Mutations in a minibinder against a DUF3168 domain-containing protein

The target was a DUF3168 domain-containing protein.

Target sequence: MSNQAIAAALAQRLALLNLPTAYENAPFTPVAGQTFIAENFLPVATQAVGIASNSSDNFGGIYQVTVHAPTGSTKGAGYAMAKQVQDHFPRGLVLTYQGQPVTIMQSSQGPSFTDGDRWLVPVSINYRGFA

Starting binder sequence: SEPEFDEEILEFIRDLGFDPPPFPPEASERFQQFLRKQGKRLRKMKNPKQRKALKYHIKVVFIQYMMIYMEQLEERERRSSRRRH

Computed backbone of the complex, before any changes:
Amino acid sequence: MSNQAIAAALAQRLALLNLPTAYENAPFTPVAGQTFIAENFLPVATQAVGIASNSSDNFGGIYQVTVHAPTGSTKGAGYAMAKQVQDHFPRGLVLTYQGQPVTIMQSSQGPSFTDGDRWLVPVSINYRGFA
Amino acid sequence: SEPEFDEEILEFIRDLGFDPPPFPPEASERFQQFLRKQGKRLRKMKNPKQRKALKYHIKVVFIQYMMIYMEQLEERERRSSRRRH
Repeated sequence: MSNQAIAAALAQRLALLNLPTAYENAPFTPVAGQTFIAENFLPVATQAVGIASNSSDNFGGIYQVTVHAPTGSTKGAGYAMAKQVQDHFPRGLVLTYQGQPVTIMQSSQGPSFTDGDRWLVPVSINYRGFA
Repeated sequence: SEPEFDEEILEFIRDLGFDPPPFPPEASERFQQFLRKQGKRLRKMKNPKQRKALKYHIKVVFIQYMMIYMEQLEERERRSSRRRH
């Protein structure tokens, strides 16, 4: 199948949270003081092998979702939003987009760090797409 | 001119036992861009605790990414053996 369909499935799922979201393929202007999330779709590259092998490989990778909280806010707000994201992509969840099943294998929160005037809390979501 | 990837990122990739030229050919462009962005963040950080947190985050993401890649290579090899070329 395609990484574009997998990315769409993950992005549709993320949109259900109804949070301010910076999507990779769309413009986003952060509002000062507004906590938002940013997504990065990190597929493991696959290559078609030889003759007629366009669907022989697993599709897998990391859907990276990072919470960007203002440094002047409480750290709890950033961690709470990160937990909200993590809980939204539980292990075993199956998403479907245009016939493509995408399974969530693991969701984990990483350590937070500062970038400019923002406090970042990363959530890494491991997925697999099977034909 | 700046190197394509931050030297600290290249060093820890080598410490993990992978060759970084700059990555296996199958590494996606999006993943490479992600690492470049993290390297830029790391260069701007002065606080040792913040640097440690970011390095740990990058390390975990890279290991998870490479594990998925290795799983795909193993599955591809199993499928090739079954097909009798």

All structures and all changes in binding described here were computed, and none was checked by experiment.

With R30M, R41I and I68M, the binder was predicted to bind less avidly than the starting design, which remained the template for further mutations. Binder R30 and R41, both in helix 2, had formed salt bridges with target E24 and D115, respectively. Their hydrophobic replacements kept the packing but could not pair with these acids, a plausible cause of the decline. In helix 3, binder M68 traded target V44 for N126, and elsewhere binder E26 lost its backbone hydrogen bond to target A45.

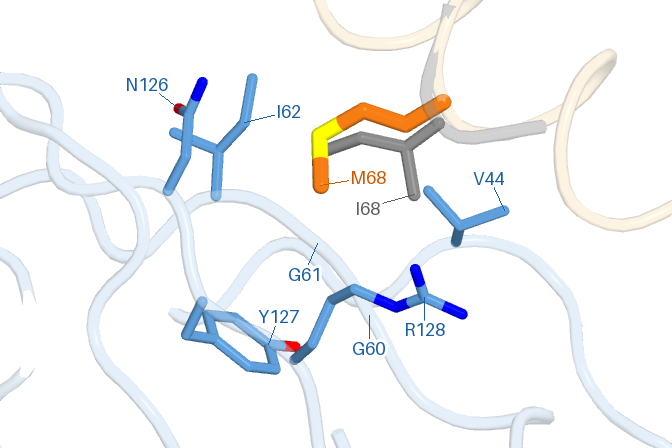
I68M, with the old side chain in gray, the new one in orange, and target residues including V44, G60, G61 and N126 in blue. Here and below, any dashes link polar atoms that lie close in one sampled model; the discussion ignores those that don't recur across predictions.

The mutant carrying F34L, A53V and Y65D was evaluated for binding, and the prediction was strongly unfavorable. Binder F34 had rested against target L42, and binder A53 against target P111, while binder Y65 had covered target P43 and V44 and hydrogen-bonded to the P43 backbone. The mutant could not be placed reliably on the target. Burying an aspartate among nonpolar residues is probably costly, but its effect was not separated from the others.

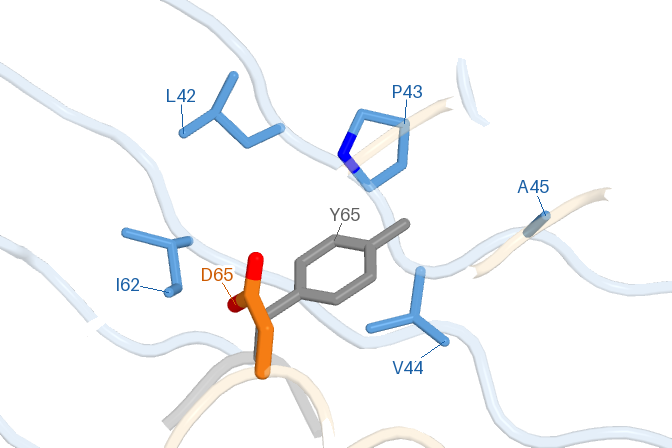
Y65D laid onto the template's pose, near target L42, P43, V44 and I62.

The modelled interface of E26L was about as good as the template's, and the mutation was not kept. Binder E26, in a loop, had made a backbone-to-backbone hydrogen bond with target A45, whereas leucine found no lasting contact. Binder Q72 also stopped packing against target N58. Neither interaction appeared essential.

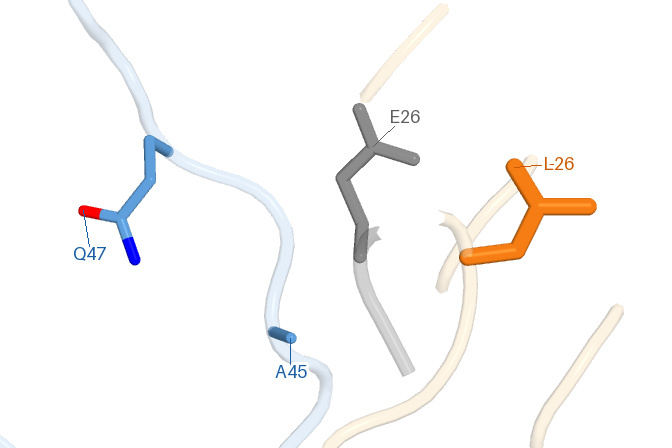
E26L beside target A45 and Q47.

With F31R, L54Q and Y69R, the binder was expected to bind far less avidly. Binder F31, L54 and Y69 had lain against target L42, F113 and V44, respectively. No dependable arrangement of the new complex emerged, so its contacts were unknown. Charged and polar groups presumably suited these hydrophobic partners poorly, since they would shed water with little in return.

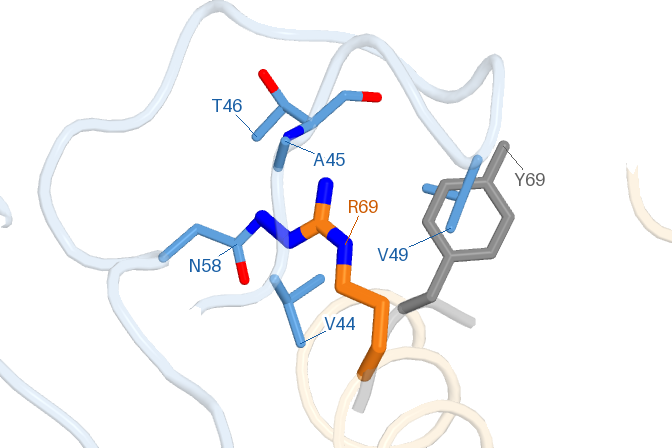
Y69R near target V44, A45, V49 and N58.

For R76Y, the computed effect on binding was neutral, and the template stayed as it was. Binder R76 in helix 3 had leaned on target V49, which the tyrosine only grazed. The backbone bond between binder E26 and target A45 disappeared as well, again without an evident penalty.

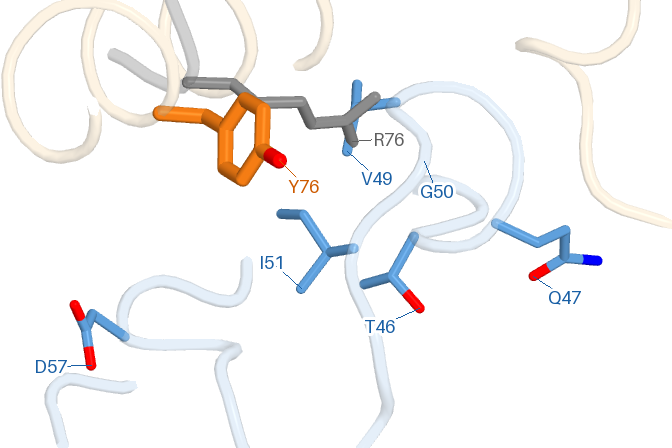
R76Y with target Q47, V49, I51 and D57.

The interface predicted for R30H, F31A and Y65F was worse than the template's. Binder H30 lacked the arginine's salt bridge to target E24 and its close fit against target F41 and P43. Binder A31 still met target L42, though with a much smaller side chain. Binder F65 lay against target L42, V44 and I62, but had no hydroxyl to offer the P43 backbone. Any of these changes could have contributed.

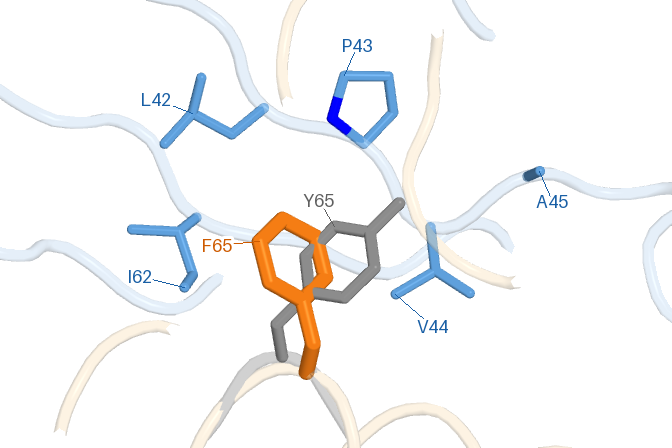
Y65F among target L42, P43, V44 and I62.

With I68W, E71D and R79L, all in helix 3, predicted binding fell sharply. Binder W68 kept target V44 and G60 but exchanged G61 for R128, and binder D71 preserved the salt bridge to target R128. Binder L79 gave up the arginine's hydrogen bond to the backbone of target S56. Binder Q72 also lost its packing, and binder E26 its backbone bond. Tryptophan may have been too bulky where the helix passed over the target's glycines, although it was never tried alone.

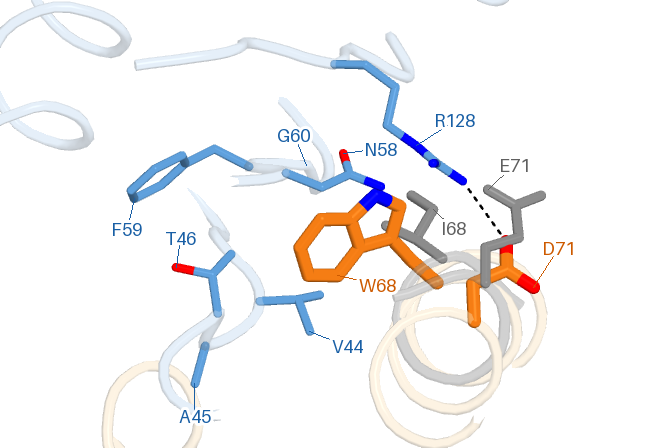
I68W and E71D near target V44, N58, G60 and R128.

E26Y, Q64L and Y65V were assessed together, and the prediction was unfavorable. Binder Q64 had only skimmed the target, whereas binder L64 settled against target I62, as did binder I68. However, binder V65 lost the tyrosine's hydrogen bond and close packing, binder Y26 lacked the backbone bond to target A45, and binder Q72 no longer packed against target N58. The added hydrophobic contact apparently did not make up for these losses.

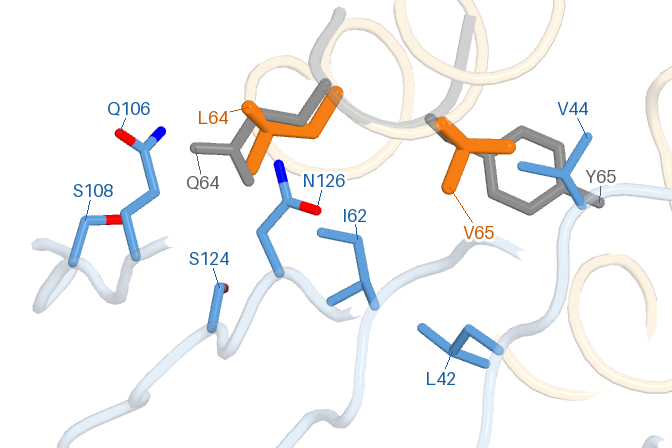
Y65V and Q64L with target L42, V44, I62 and S124.

R41V, H57L and Q72M gave a computed interface inferior to the template's. Binder V41 still touched target D115 but lost the salt bridge and the contact with target F113. Binder L57 met target F113 and P122, as the histidine had. Binder M72 kept the glutamine's contacts and spread onto target V49, F59 and G60, and binder Y69 and R76 gained contacts nearby. Given those gains, the loss of binder R41 seemed the likeliest cause.

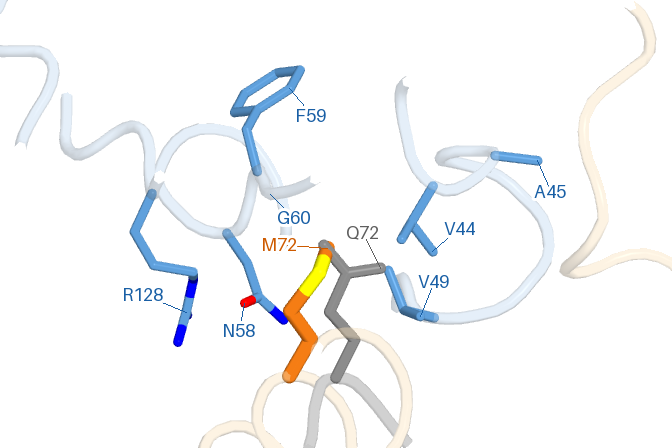
Q72M beside target V44, V49, N58, F59 and G60.

With E75R, the binder was predicted to bind much as before, so the mutation was not adopted. Binder E75 in helix 3 had merely brushed target N58, while the arginine formed a salt bridge with target D57. An ion pair at the edge of an interface competes with water, which may explain why this one added so little.

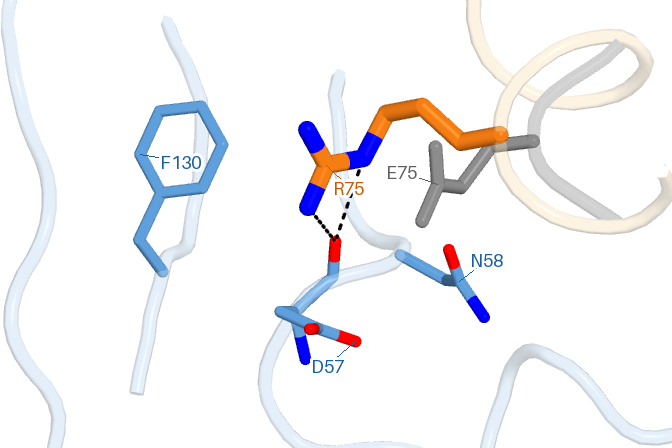
E75R near target D57, N58 and F130.

Y65K was evaluated alone, and its predicted effect was unfavorable. The lysine kept the hydrogen bond to the backbone of target P43 and lay along target V44 and I62, but no longer packed against the proline. The neighboring binder loop also changed its contacts: P24 reached target A45, while E26 and S28 lost their hydrogen bonds to the target. This suggested that the tyrosine's ring mattered, and that a hydrogen bond donor was not enough.

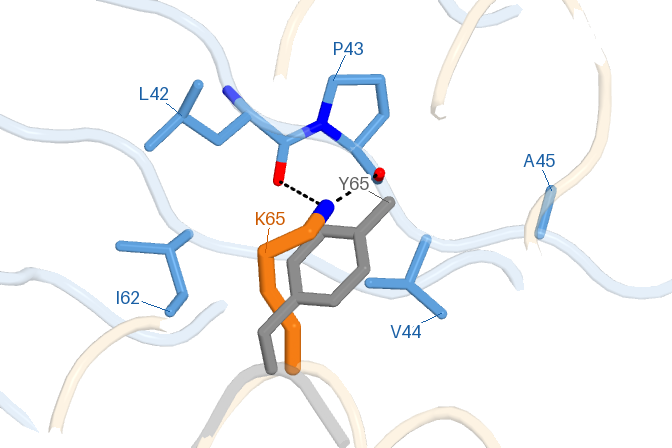
Y65K with target P43, V44, A45 and I62.

The modelled interface of F34W was better than the template's, and this mutant became the new template. Binder F34 in helix 2 had packed against target L42. Tryptophan held that contact and extended to target N40 on the same strand. The larger ring probably helped by covering more of the sheet, and as the only mutation it could be credited with the gain.

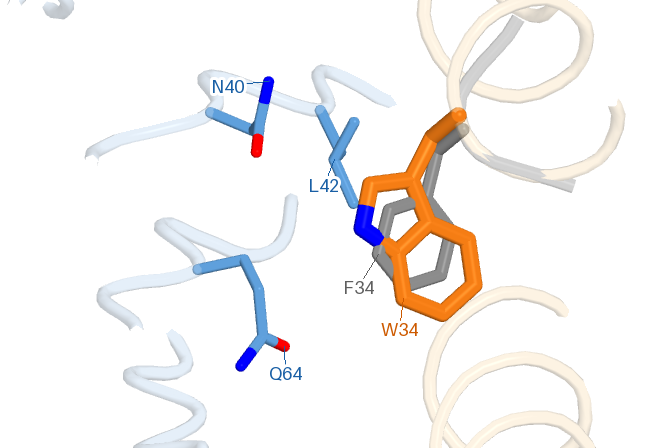
F34W beside target N40, L42 and Q64.

With Q72L added to the F34W template, the binder was expected to bind about equally well, and the template was left unchanged. In this background, binder Q72 had packed only against target N58. Leucine also reached target V44, F59 and R128, but binder I68 lost its own contact with R128. The gain and the loss may have offset each other.

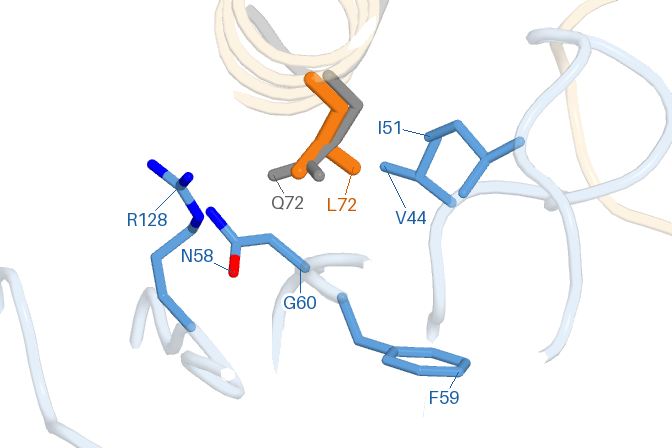
Q72L among target V44, N58, F59 and R128.

The prediction for R41H was strongly unfavorable. Binder R41 had stretched along target F113 and D115 and formed a salt bridge with the aspartate. Histidine, which is shorter and mostly uncharged, made only a hydrogen bond to target D115. This single mutation suggested that the site depended on arginine's combination of reach and positive charge.

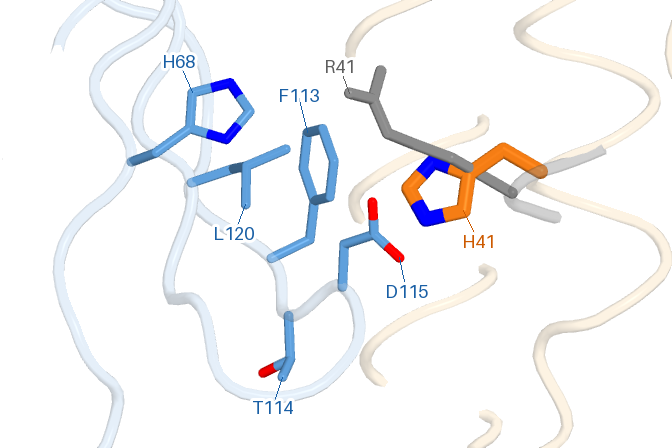
R41H near target F113, T114, D115 and L120.

The interface computed for A27K, F31L and R41E was far worse than the template's. Binder E41 put a negative charge beside target D115, replacing an attraction with a likely repulsion. Binder L31 scarcely reached target L42, the loop residue at binder position 27 switched from target A45 to T46, and binder R30 came away from target F41. The charge reversal fitted the other results at position 41, though the remaining mutations may have added to the damage.

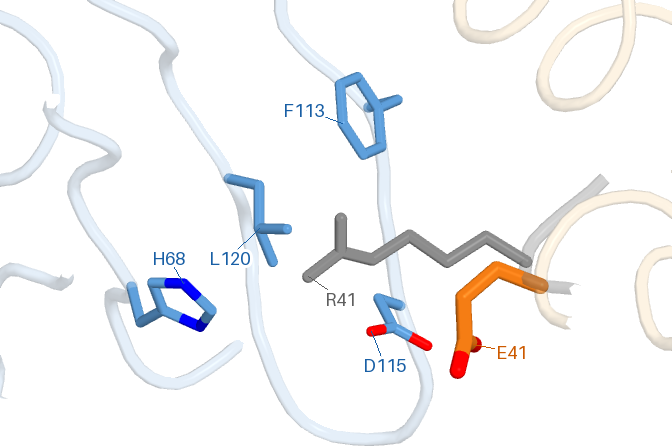
R41E with target F113, D115 and L120.

With A27V, M45I and Q72L, the binder was predicted to bind more avidly than the template, and all three mutations were kept. Binder L72 went beyond the glutamine's contact with target N58 to cover target V44, F59 and G60. In the loops, binder V27 lost the alanine's contact with target A45, and binder I45 left target F113 and only grazed T114. Q72L alone had been neutral, so the gain belonged to the combination, and the contacts did not fully explain it.

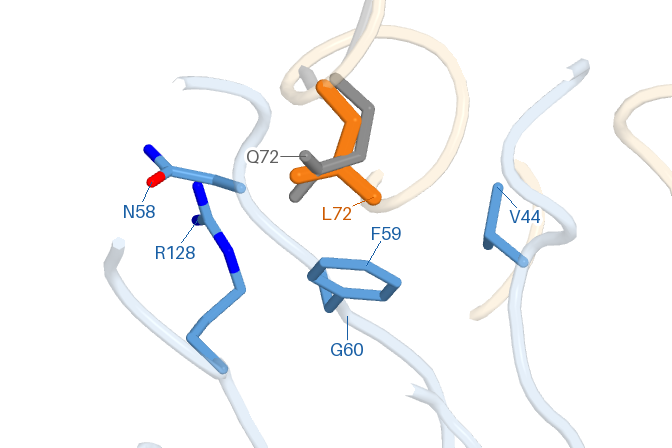
Q72L beside target V44, N58, F59 and G60.

The best design overall carried A27V, F34W, M45I and Q72L. It was predicted to bind better than the starting design, and its interface was modelled with confidence.

Final binder sequence: SEPEFDEEILEFIRDLGFDPPPFPPEVSERFQQWLRKQGKRLRKIKNPKQRKALKYHIKVVFIQYMMIYMELLEERERRSSRRRH

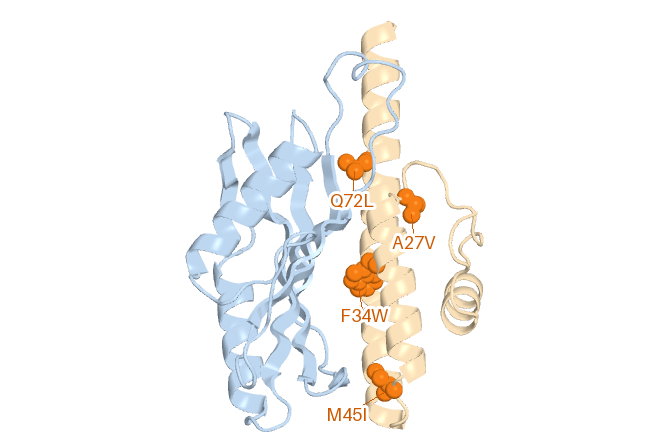
The whole final complex, with the target in pale blue, the binder in pale orange and the side chains that differ from the start as orange spheres.

Taken together, the predictions favored a binder that covered the target's nonpolar strand residues with aromatic and aliphatic side chains and paired with the charges around them. Single mutations gave the clearest support to three binder positions: arginine at 41 for target F113 and D115, tyrosine at 65 for target P43 and V44, and tryptophan at 34 for target N40 and L42. Leucine at binder position 72 was favored in company with V27 and I45.

The rest of the favored interface was inferred from contacts and combined mutants. It placed binder F31 on target L42, binder I68 and Y69 on target V44, and binder A53, L54, Y56 and H57 around target P111 and F113. Binder R30 and E71 supplied opposite charges for target E24 and R128. Binder positions 26, 75 and 76 tolerated the single mutations tried but gained nothing from them.

The predictions argued against shortening binder R41 or removing its positive charge, and against replacing binder Y65. Less directly, they disfavored charged or polar groups on the hydrophobic contacts, a smaller side chain at binder position 31 and a very bulky one at 68. Extra contacts alone did not ensure better predicted binding, especially when they came at the expense of binder R41 or Y65.